# Designing a minibinder against a YtkA-like domain

The target was a YtkA-like domain-containing protein from Oceanospirillaceae.

Target sequence: MNVLKALILLFIVFSRVNAEGVTQSQLPVSERFYSDRLDLQVEIRAVEHFMAINQLQHWNVSLMRLDGTPIVIESLTFDGGMPAHRHGLPTTPKVVVAESGAEIRGIRFSMPGVWRLVLGIETKDTGVILQFETDLRYGQAPSFISAEFREL

Starting binder sequence: SDERRRRRREARRLLRDLEEFVADAEARLPSKPPKVRAVLLETYLEEFEREYEEIDDEEVRDQIRSLIRRLEALQ

The two are predicted to dock like this:
């Protein structure tokens, strides 16, 4: 139990993606993830509510410099699952890459709890991986436990 | 006892779920970019190690260890 408590505190301290939750009456339609070190931001925009539980979702993913200059995505890999529940996503999402970004179709989060998600984004120059964990609850905005960018 | 039968059913369900996950990973990951594959496997191995550490039954632990070896082989 002490190790789990320390891990929870560490995630809270290091989560810089939406440190402030939205009110319980509103679910966001998009989130942004920033890396000052890599001079990058990733925006994920859902058609309706970002990370709504047990609803089929489409995401539009954009990659930009921090100043807003768009970066073309050459390819995108998406995967995820629930660390505590021994399974991945209940569907097999499809990725469509376009000049303005990428679309991930057919995402579903089957139950409340902690989800770990990975976006592998390849560009002309480099690759970046965005990994984040979020605690999903019915009727509540996602609570981000961690978010991390890696150069790959 | 009923409890022992329940635990055996739960263990069989767990192992089936884990094996299906590993088989799916073996089908999907070789086509992924190597750096993305490595990050995914890091996550998968962490989850499987946690399952292994939480199980008392040695037969179940041995089977999870075998699945861990299959995941490691994808690295």
């Amino acid at each position: 139990m002490n190790v789990l408590k320390a891990l929870i505190l560490l995630f809270i301290v290091f989560s810089r993606v939406n440190a402030e939750g939205v009110t319980q009456s509103q679910l966001p339609v998009s989130e942004r993830f920033y890396s000052d070190r890599l001079d990058l931001q990733v925006e994920i925009r859902a058609v309706e509510h970002f990370m709504a539980i047990n609803q089929l979702q489409h995401w539009n993913v954009s990659l930009m410099r921090l100043d807003g200059t768009p970066i073309v995505i050459e390819s995108l890999t998406f995967d995820g699952g629930m660390p505590a529940h021994r399974h991945g996503l209940p569907t097999t999402p499809k990725v469509v890459v376009a000049e303005s970004g990428a679309e991930i179709r057919g995402i579903r989060f089957s139950m409340p709890g902690v989800w770990r998600l990975v976006l592998g984004i390849e560009t002309k120059d480099t690759g970046v991986i965005l990994q984040f964990e979020t605690d999903l609850r019915y009727g509540q905005a996602p609570s981000f436990i961690s978010a991390e960018f890696r150069e790959l | 006892s009923d409890e022992r039968r329940r635990r055996r059913r739960e263990a069989r369900r767990l192992l089936r779920d884990l094996e299906e996950f590993v088989a799916d990973a073996e089908a999907r990951l070789p086509s992924k970019p190597p750096k993305v594959r490595a990050v995914l496997l890091e996550t998968y191995l962490e989850e499987f190690e946690r399952e292994y550490e939480e199980i008392d039954d040695e037969e179940v632990r041995d089977q999870i260890r075998s699945l861990i070896r299959r995941l490691e082989a994808l690295q």

All structures and binding effects described here were predicted by computation, and none was measured.

## Round 1: T43→P

The mutation T43→P, in the binder's second helix, was predicted to strengthen binding greatly. Threonine had rested against the target's R116, whereas proline reached both R116 and P83. The binder's R28, V39 and Y44 gained hydrogen bonds to the target's T91, R116 and M82, respectively, although binder L14 and E47 lost contacts. Proline often bends a helix, which may have seated its neighbours more closely. This variant became the current lead.

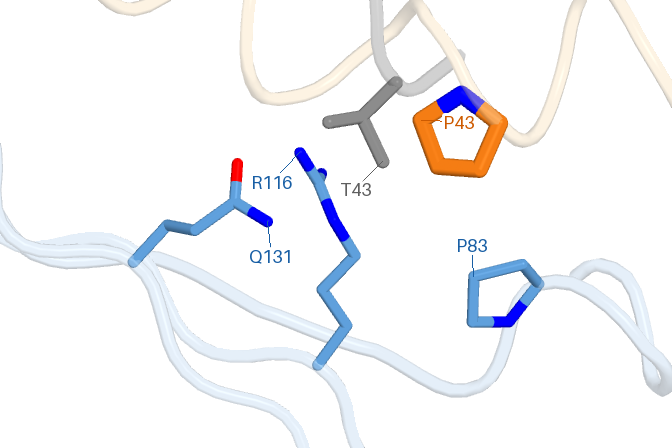
T43→P near target P83, R116 and Q131, with the old side chain gray, the new one orange and target residues blue. Here and below, any dashes link polar atoms that lie close in one sampled model; the description keeps to bonds found in a majority of the models.

## Round 2: F21→Q and V39→E

Combining F21→Q in the first helix with V39→E in the second made predicted binding much weaker. In the current lead, F21 lay against the target's R86 and H87, and V39 against its V118, I129, Q131 and R150. The variant could not be placed reliably on the target. Both mutations made a hydrophobic contact residue polar, so either could have been responsible. Neither was kept.

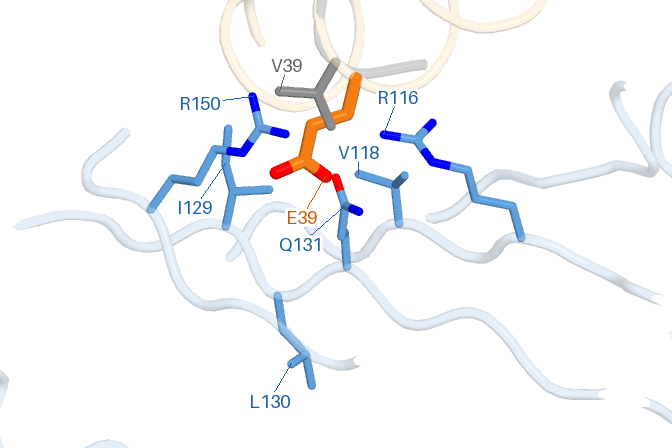
V39→E, laid onto the earlier design's pose, near target V118, I129 and R150.

## Round 3: K32→E

With K32→E, in the loop between the binder's first two helices, predicted binding was essentially unchanged. Lysine had touched the target's T77 and formed a salt bridge with D79. Glutamate still touched both, but placed a negative charge beside D79. Tolerance of this reversal suggested that the bridge contributed little, perhaps because water screened it. The current lead retained K32.

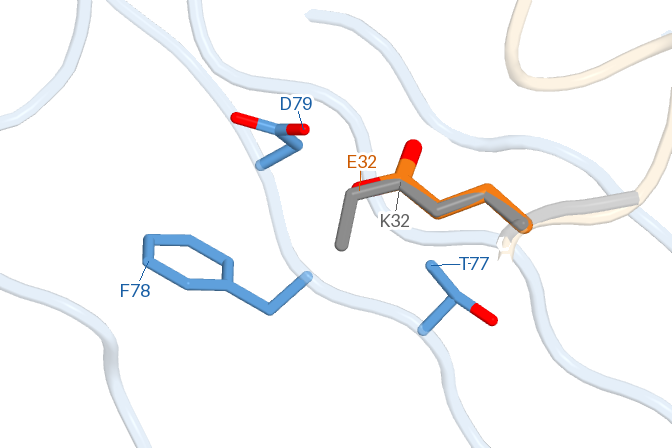
K32→E beside target T77, F78 and D79.

## Round 4: L18→T and Y44→K

The modelled interface deteriorated sharply with L18→T in the first helix and Y44→K in the second. L18 had only grazed the target's R86, but Y44 had lain against M82, P83 and R86 and hydrogen-bonded to the M82 backbone. No dependable binding arrangement emerged for the variant. Trading that ring for a positive charge near R86 was a plausible cause, though L18→T could not be excluded. Both mutations were dropped.

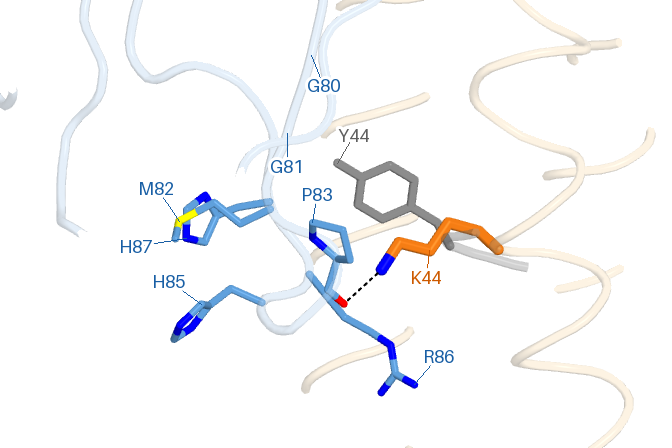
Y44→K among target M82, P83, R86 and H87.

## Round 5: R28→D

The first-helix mutation R28→D was predicted to weaken binding. Arginine had formed a salt bridge with the target's D79 and hydrogen-bonded to T92 and the backbone of T91. Aspartate, short and of the same charge as D79, made no lasting contact. New salt bridges from binder D17 and E47 to target R86 apparently failed to compensate, and R28 stayed.

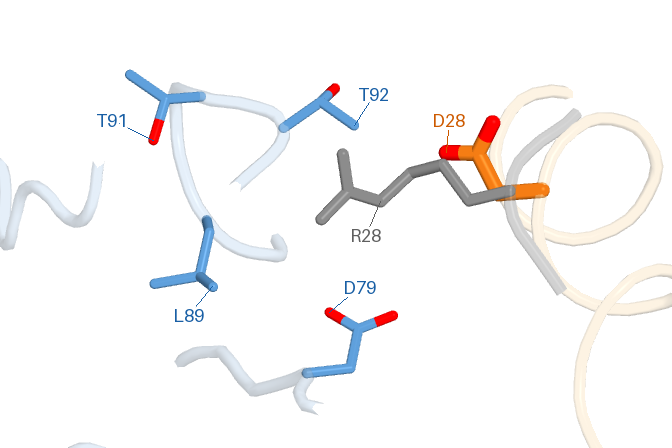
R28→D near target D79, T91 and T92.

## Round 6: R28→L and F48→A

Predicted binding became far weaker when R28→L was paired with F48→A in the second helix. The variant's position on the target was uncertain. Leucine could supply none of arginine's polar bonds to target D79, T91 and T92. Binder F48 had no consistent target contact, but its ring might have supported the binder's own fold. The effects could not be separated, and the pair was discarded.

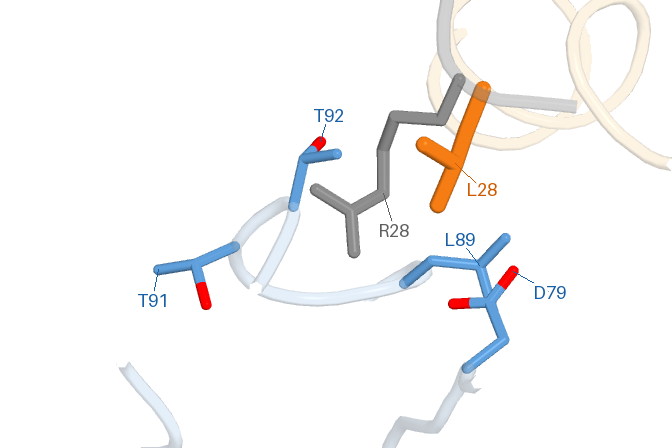
R28→L near target D79, L89, T91 and T92.

## Round 7: D17→N and L40→F

The modelled interface improved with D17→N in the first helix and L40→F in the second. Aspartate had made no persistent contact, whereas asparagine hydrogen-bonded to the target's R86. Phenylalanine preserved leucine's contacts with target D79 and V118, extended to G80, and added a hydrogen bond from its backbone to R116. Because glycine lacks a side chain, G80 probably left room for the ring. This round alone could not divide the credit, and both mutations entered the current lead.

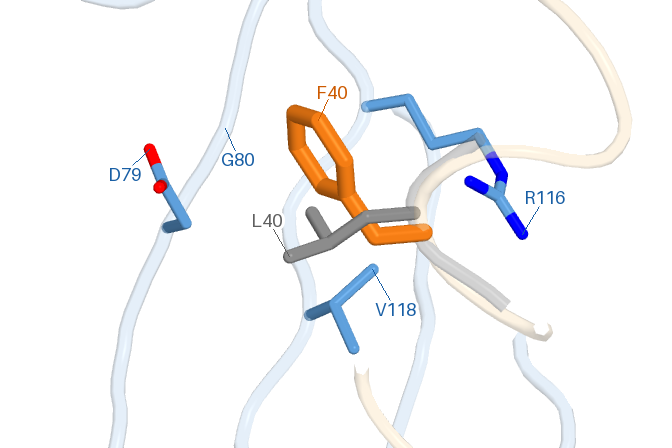
L40→F over target D79, G80, R116 and V118.

## Round 8: F21→L and P33→R

Together, F21→L in the first helix and P33→R in the loop were predicted to weaken binding severely. Leucine kept phenylalanine's contact with target H87 but lost R86, as did binder N17 and L18. Arginine formed a salt bridge with target E122, which proline had scarcely reached. Losing an aromatic ring or a loop-stiffening proline may have outweighed that bridge. The current lead was unchanged.

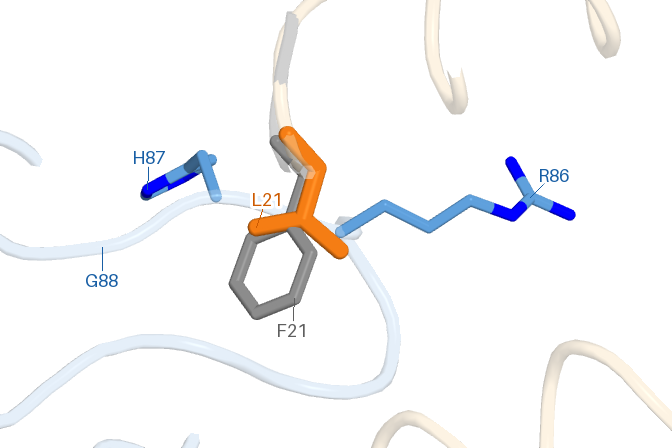
F21→L beside target R86, H87 and G88.

## Round 9: Y44→W

Y44→W, in the second helix, gave weaker predicted binding. Tryptophan kept tyrosine's contacts with target M82, P83 and R86 and spread to G81 and H87, but the hydrogen bond to the M82 backbone disappeared. Binder F21 also lost its hold on R86 and H87. The site seemed to favor tyrosine's particular size and hydroxyl group over broader coverage, and Y44 was retained.

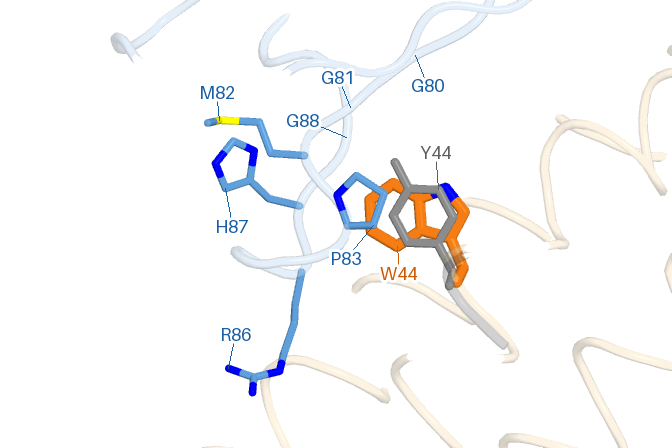
Y44→W against target G81, M82, P83, R86 and H87.

## Round 10: L18→Q and Y44→Q

The double mutation L18→Q and Y44→Q caused the modelled interface to deteriorate greatly, leaving no trustworthy placement of the binder. In the current lead, both residues had leaned on the target's R86. Glutamine can form hydrogen bonds, but offers neither leucine's hydrophobic bulk nor tyrosine's flat ring. As in round 4, the two positions changed together, so neither could be blamed alone. The variant was set aside.

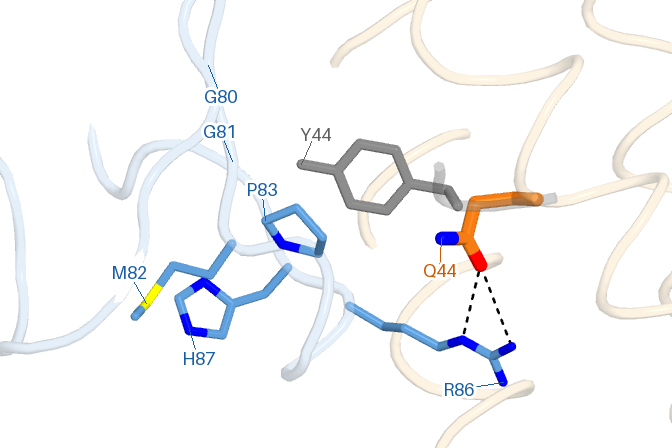
Y44→Q near target M82, P83 and R86.

## Round 11: N17→D

Restoring the original first-helix residue with N17→D left predicted binding about the same. Asparagine's hydrogen bond to the target's R86 gave way to a glancing contact. Since this variant still carried F40, the result pointed to L40→F as the main source of the gain in round 7. The current lead kept N17.

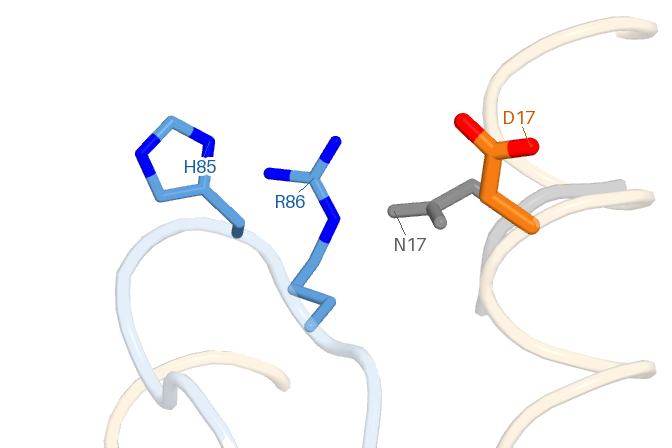
N17→D beside target H85 and R86.

## Round 12: V39→A

Shortening a second-helix side chain with V39→A was predicted to weaken binding. Valine had sat against the target's I129 and R150, with its backbone hydrogen-bonded to R116. Alanine only brushed these residues and their neighbours V118 and Q131. This partly hydrophobic patch appeared to need a nonpolar side chain large enough to fill it, a reading also consistent with round 2. V39 remained.

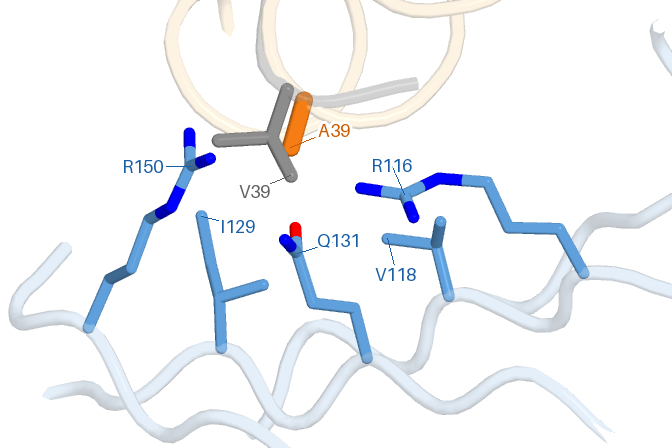
V39→A facing target R116, V118, I129, Q131 and R150.

## Round 13: R28→Y

With R28→Y in the first helix, predicted binding was much weaker. Tyrosine replaced the salt bridge to the target's D79 with a hydrogen bond. Farther along the helix, binder N17, L18 and F21 all lost contact with target R86. The neutral, rigid ring probably could not reproduce arginine's charge and flexible reach, and may have shifted the helix. It was not adopted.

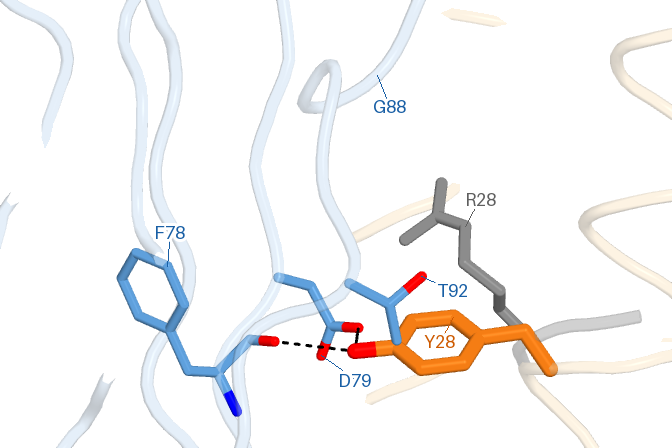
R28→Y near target F78, D79, G88 and T92.

## Round 14: F21→Y and R28→H

The modelled interface deteriorated with the first-helix mutations F21→Y and R28→H. Tyrosine preserved phenylalanine's contacts with target R86 and H87, while histidine offered D79 a hydrogen bond in place of a salt bridge. Binder K32 lost its own bridge to D79. Arginine's removal was the likelier cause, given rounds 5 and 13, but F21→Y was not tested alone. Neither mutation was carried forward.

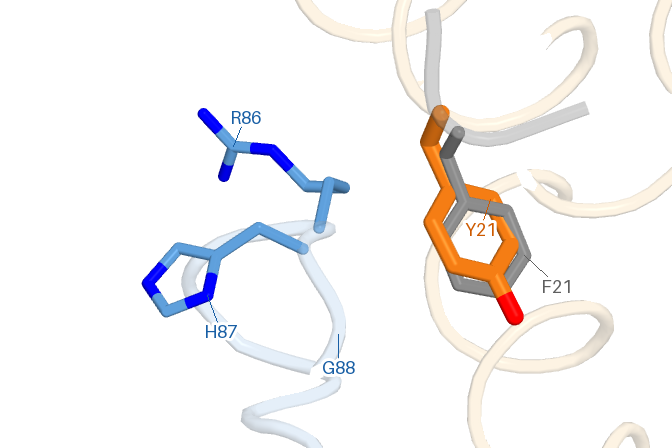
F21→Y beside target R86, H87 and G88.

## Round 15: L14→R and E51→D

L14→R in the first helix and E51→D in the second were together predicted to strengthen binding. Leucine had lightly touched the target's R86, and arginine now put a like charge near it. Aspartate maintained glutamate's salt bridge to R86. Binder F48 gained contact with that arginine, while N17 lost its hydrogen bond to it. These mixed changes did not clearly explain the gain. The double mutant became the current lead.

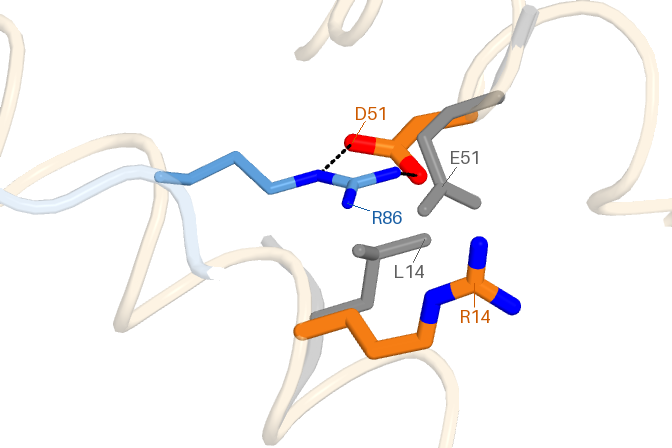
E51→D and L14→R around target R86.

## Round 16: K35→R

K35→R, early in the second helix, made no appreciable difference to predicted binding. Like lysine, arginine lay along the target's I129 and L152 and hydrogen-bonded to the E151 backbone, although it brought its positive charge close to R150. Either long side chain seemed adequate here, and the current lead kept K35.

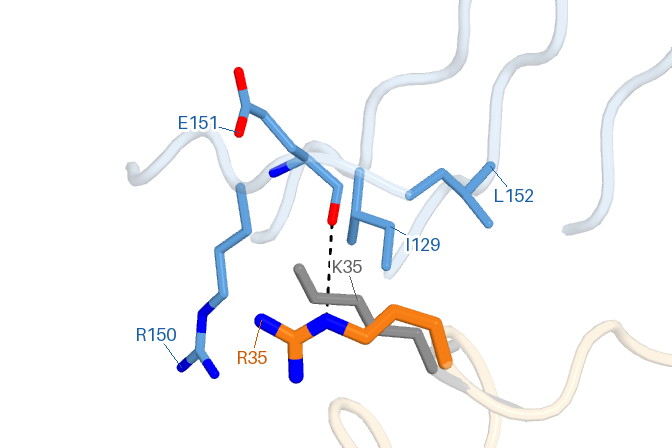
K35→R alongside target I129, R150, E151 and L152.

## Round 17: P33→D and Y44→M

Predicted binding was far weaker with P33→D in the loop and Y44→M in the second helix. Where proline had made only faint contacts, aspartate placed a negative charge near the target's E122. Methionine touched target G81 and P83 but lost tyrosine's contact with R86 and its hydrogen bond to M82. Binder R28 also lost its bonds to target T91 and T92. Either mutation could have done the damage, and both were rejected.

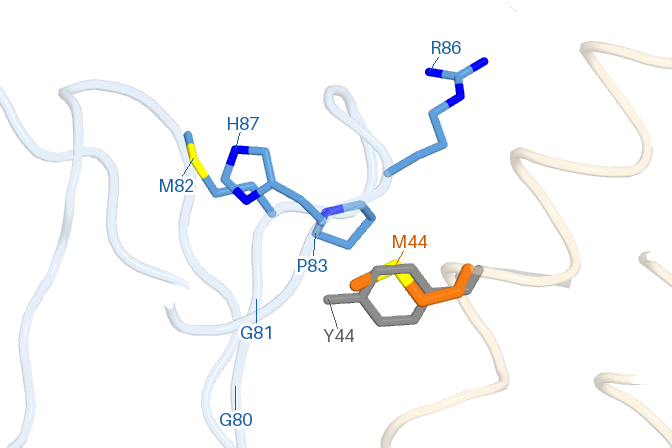
Y44→M near target G81, M82, P83 and R86.

## Round 18: K32→R and D51→E

The modelled interface held steady with K32→R in the loop and D51→E in the second helix. Both preserved charge, and their respective salt bridges to target D79 and R86 persisted, though binder R28 lost its bridge to D79. Tolerance of the return to glutamate hinted that L14→R had mattered in round 15, but the accompanying K32→R left this uncertain. The current lead stood.

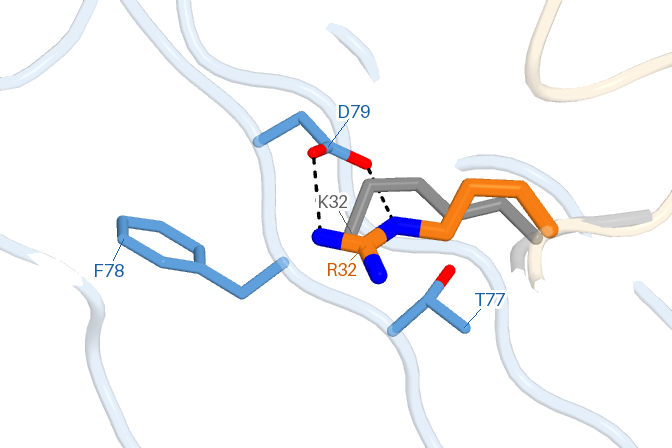
K32→R beside target T77, F78 and D79.

## The final design

The best design overall came from round 15 and carried L14→R, D17→N, L40→F, T43→P and E51→D. Its predicted binding was much stronger than that of the starting binder, and its interface was modelled with confidence.

Final binder sequence: SDERRRRRREARRRLRNLEEFVADAEARLPSKPPKVRAVFLEPYLEEFERDYEEIDDEEVRDQIRSLIRRLEALQ

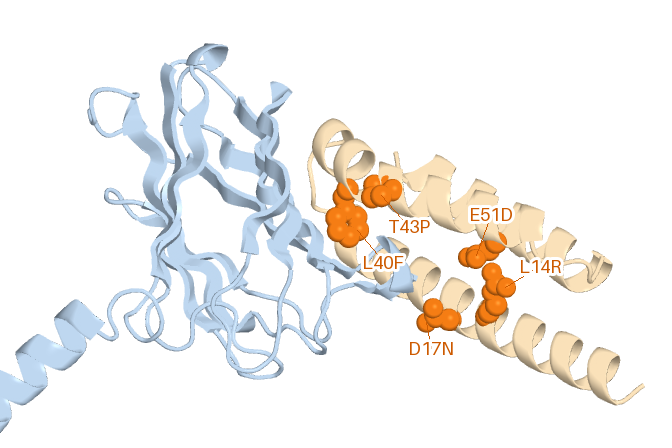
The final complex, with the target pale blue, the binder pale orange and side chains that differ from the start as orange spheres.

## What the target wants from a binder

Along the binder's second helix, the predictions favored a hydrophobic core: valine at 39 against target V118 and I129, phenylalanine at 40 over G80, proline at 43 between P83 and R116, and tyrosine at 44 bonding to the M82 backbone. On the first helix, they favored arginine at 28, long and positive enough to engage target D79 and the loop at T91 and T92.

Around target R86, the preferred design offered leucine at binder position 18, phenylalanine at 21 and 48, and an acidic residue at 51, although these were never varied singly. Binder positions 17, 32 and 35 tolerated the alternatives tried.

The predictions argued against replacing binder R28 or Y44 and against shrinking V39. With less certainty, they also disfavored polar residues at 18, 21 and 39 and the loss of P33. Added contacts, even salt bridges, did not reliably give stronger predicted binding when these anchors were disturbed.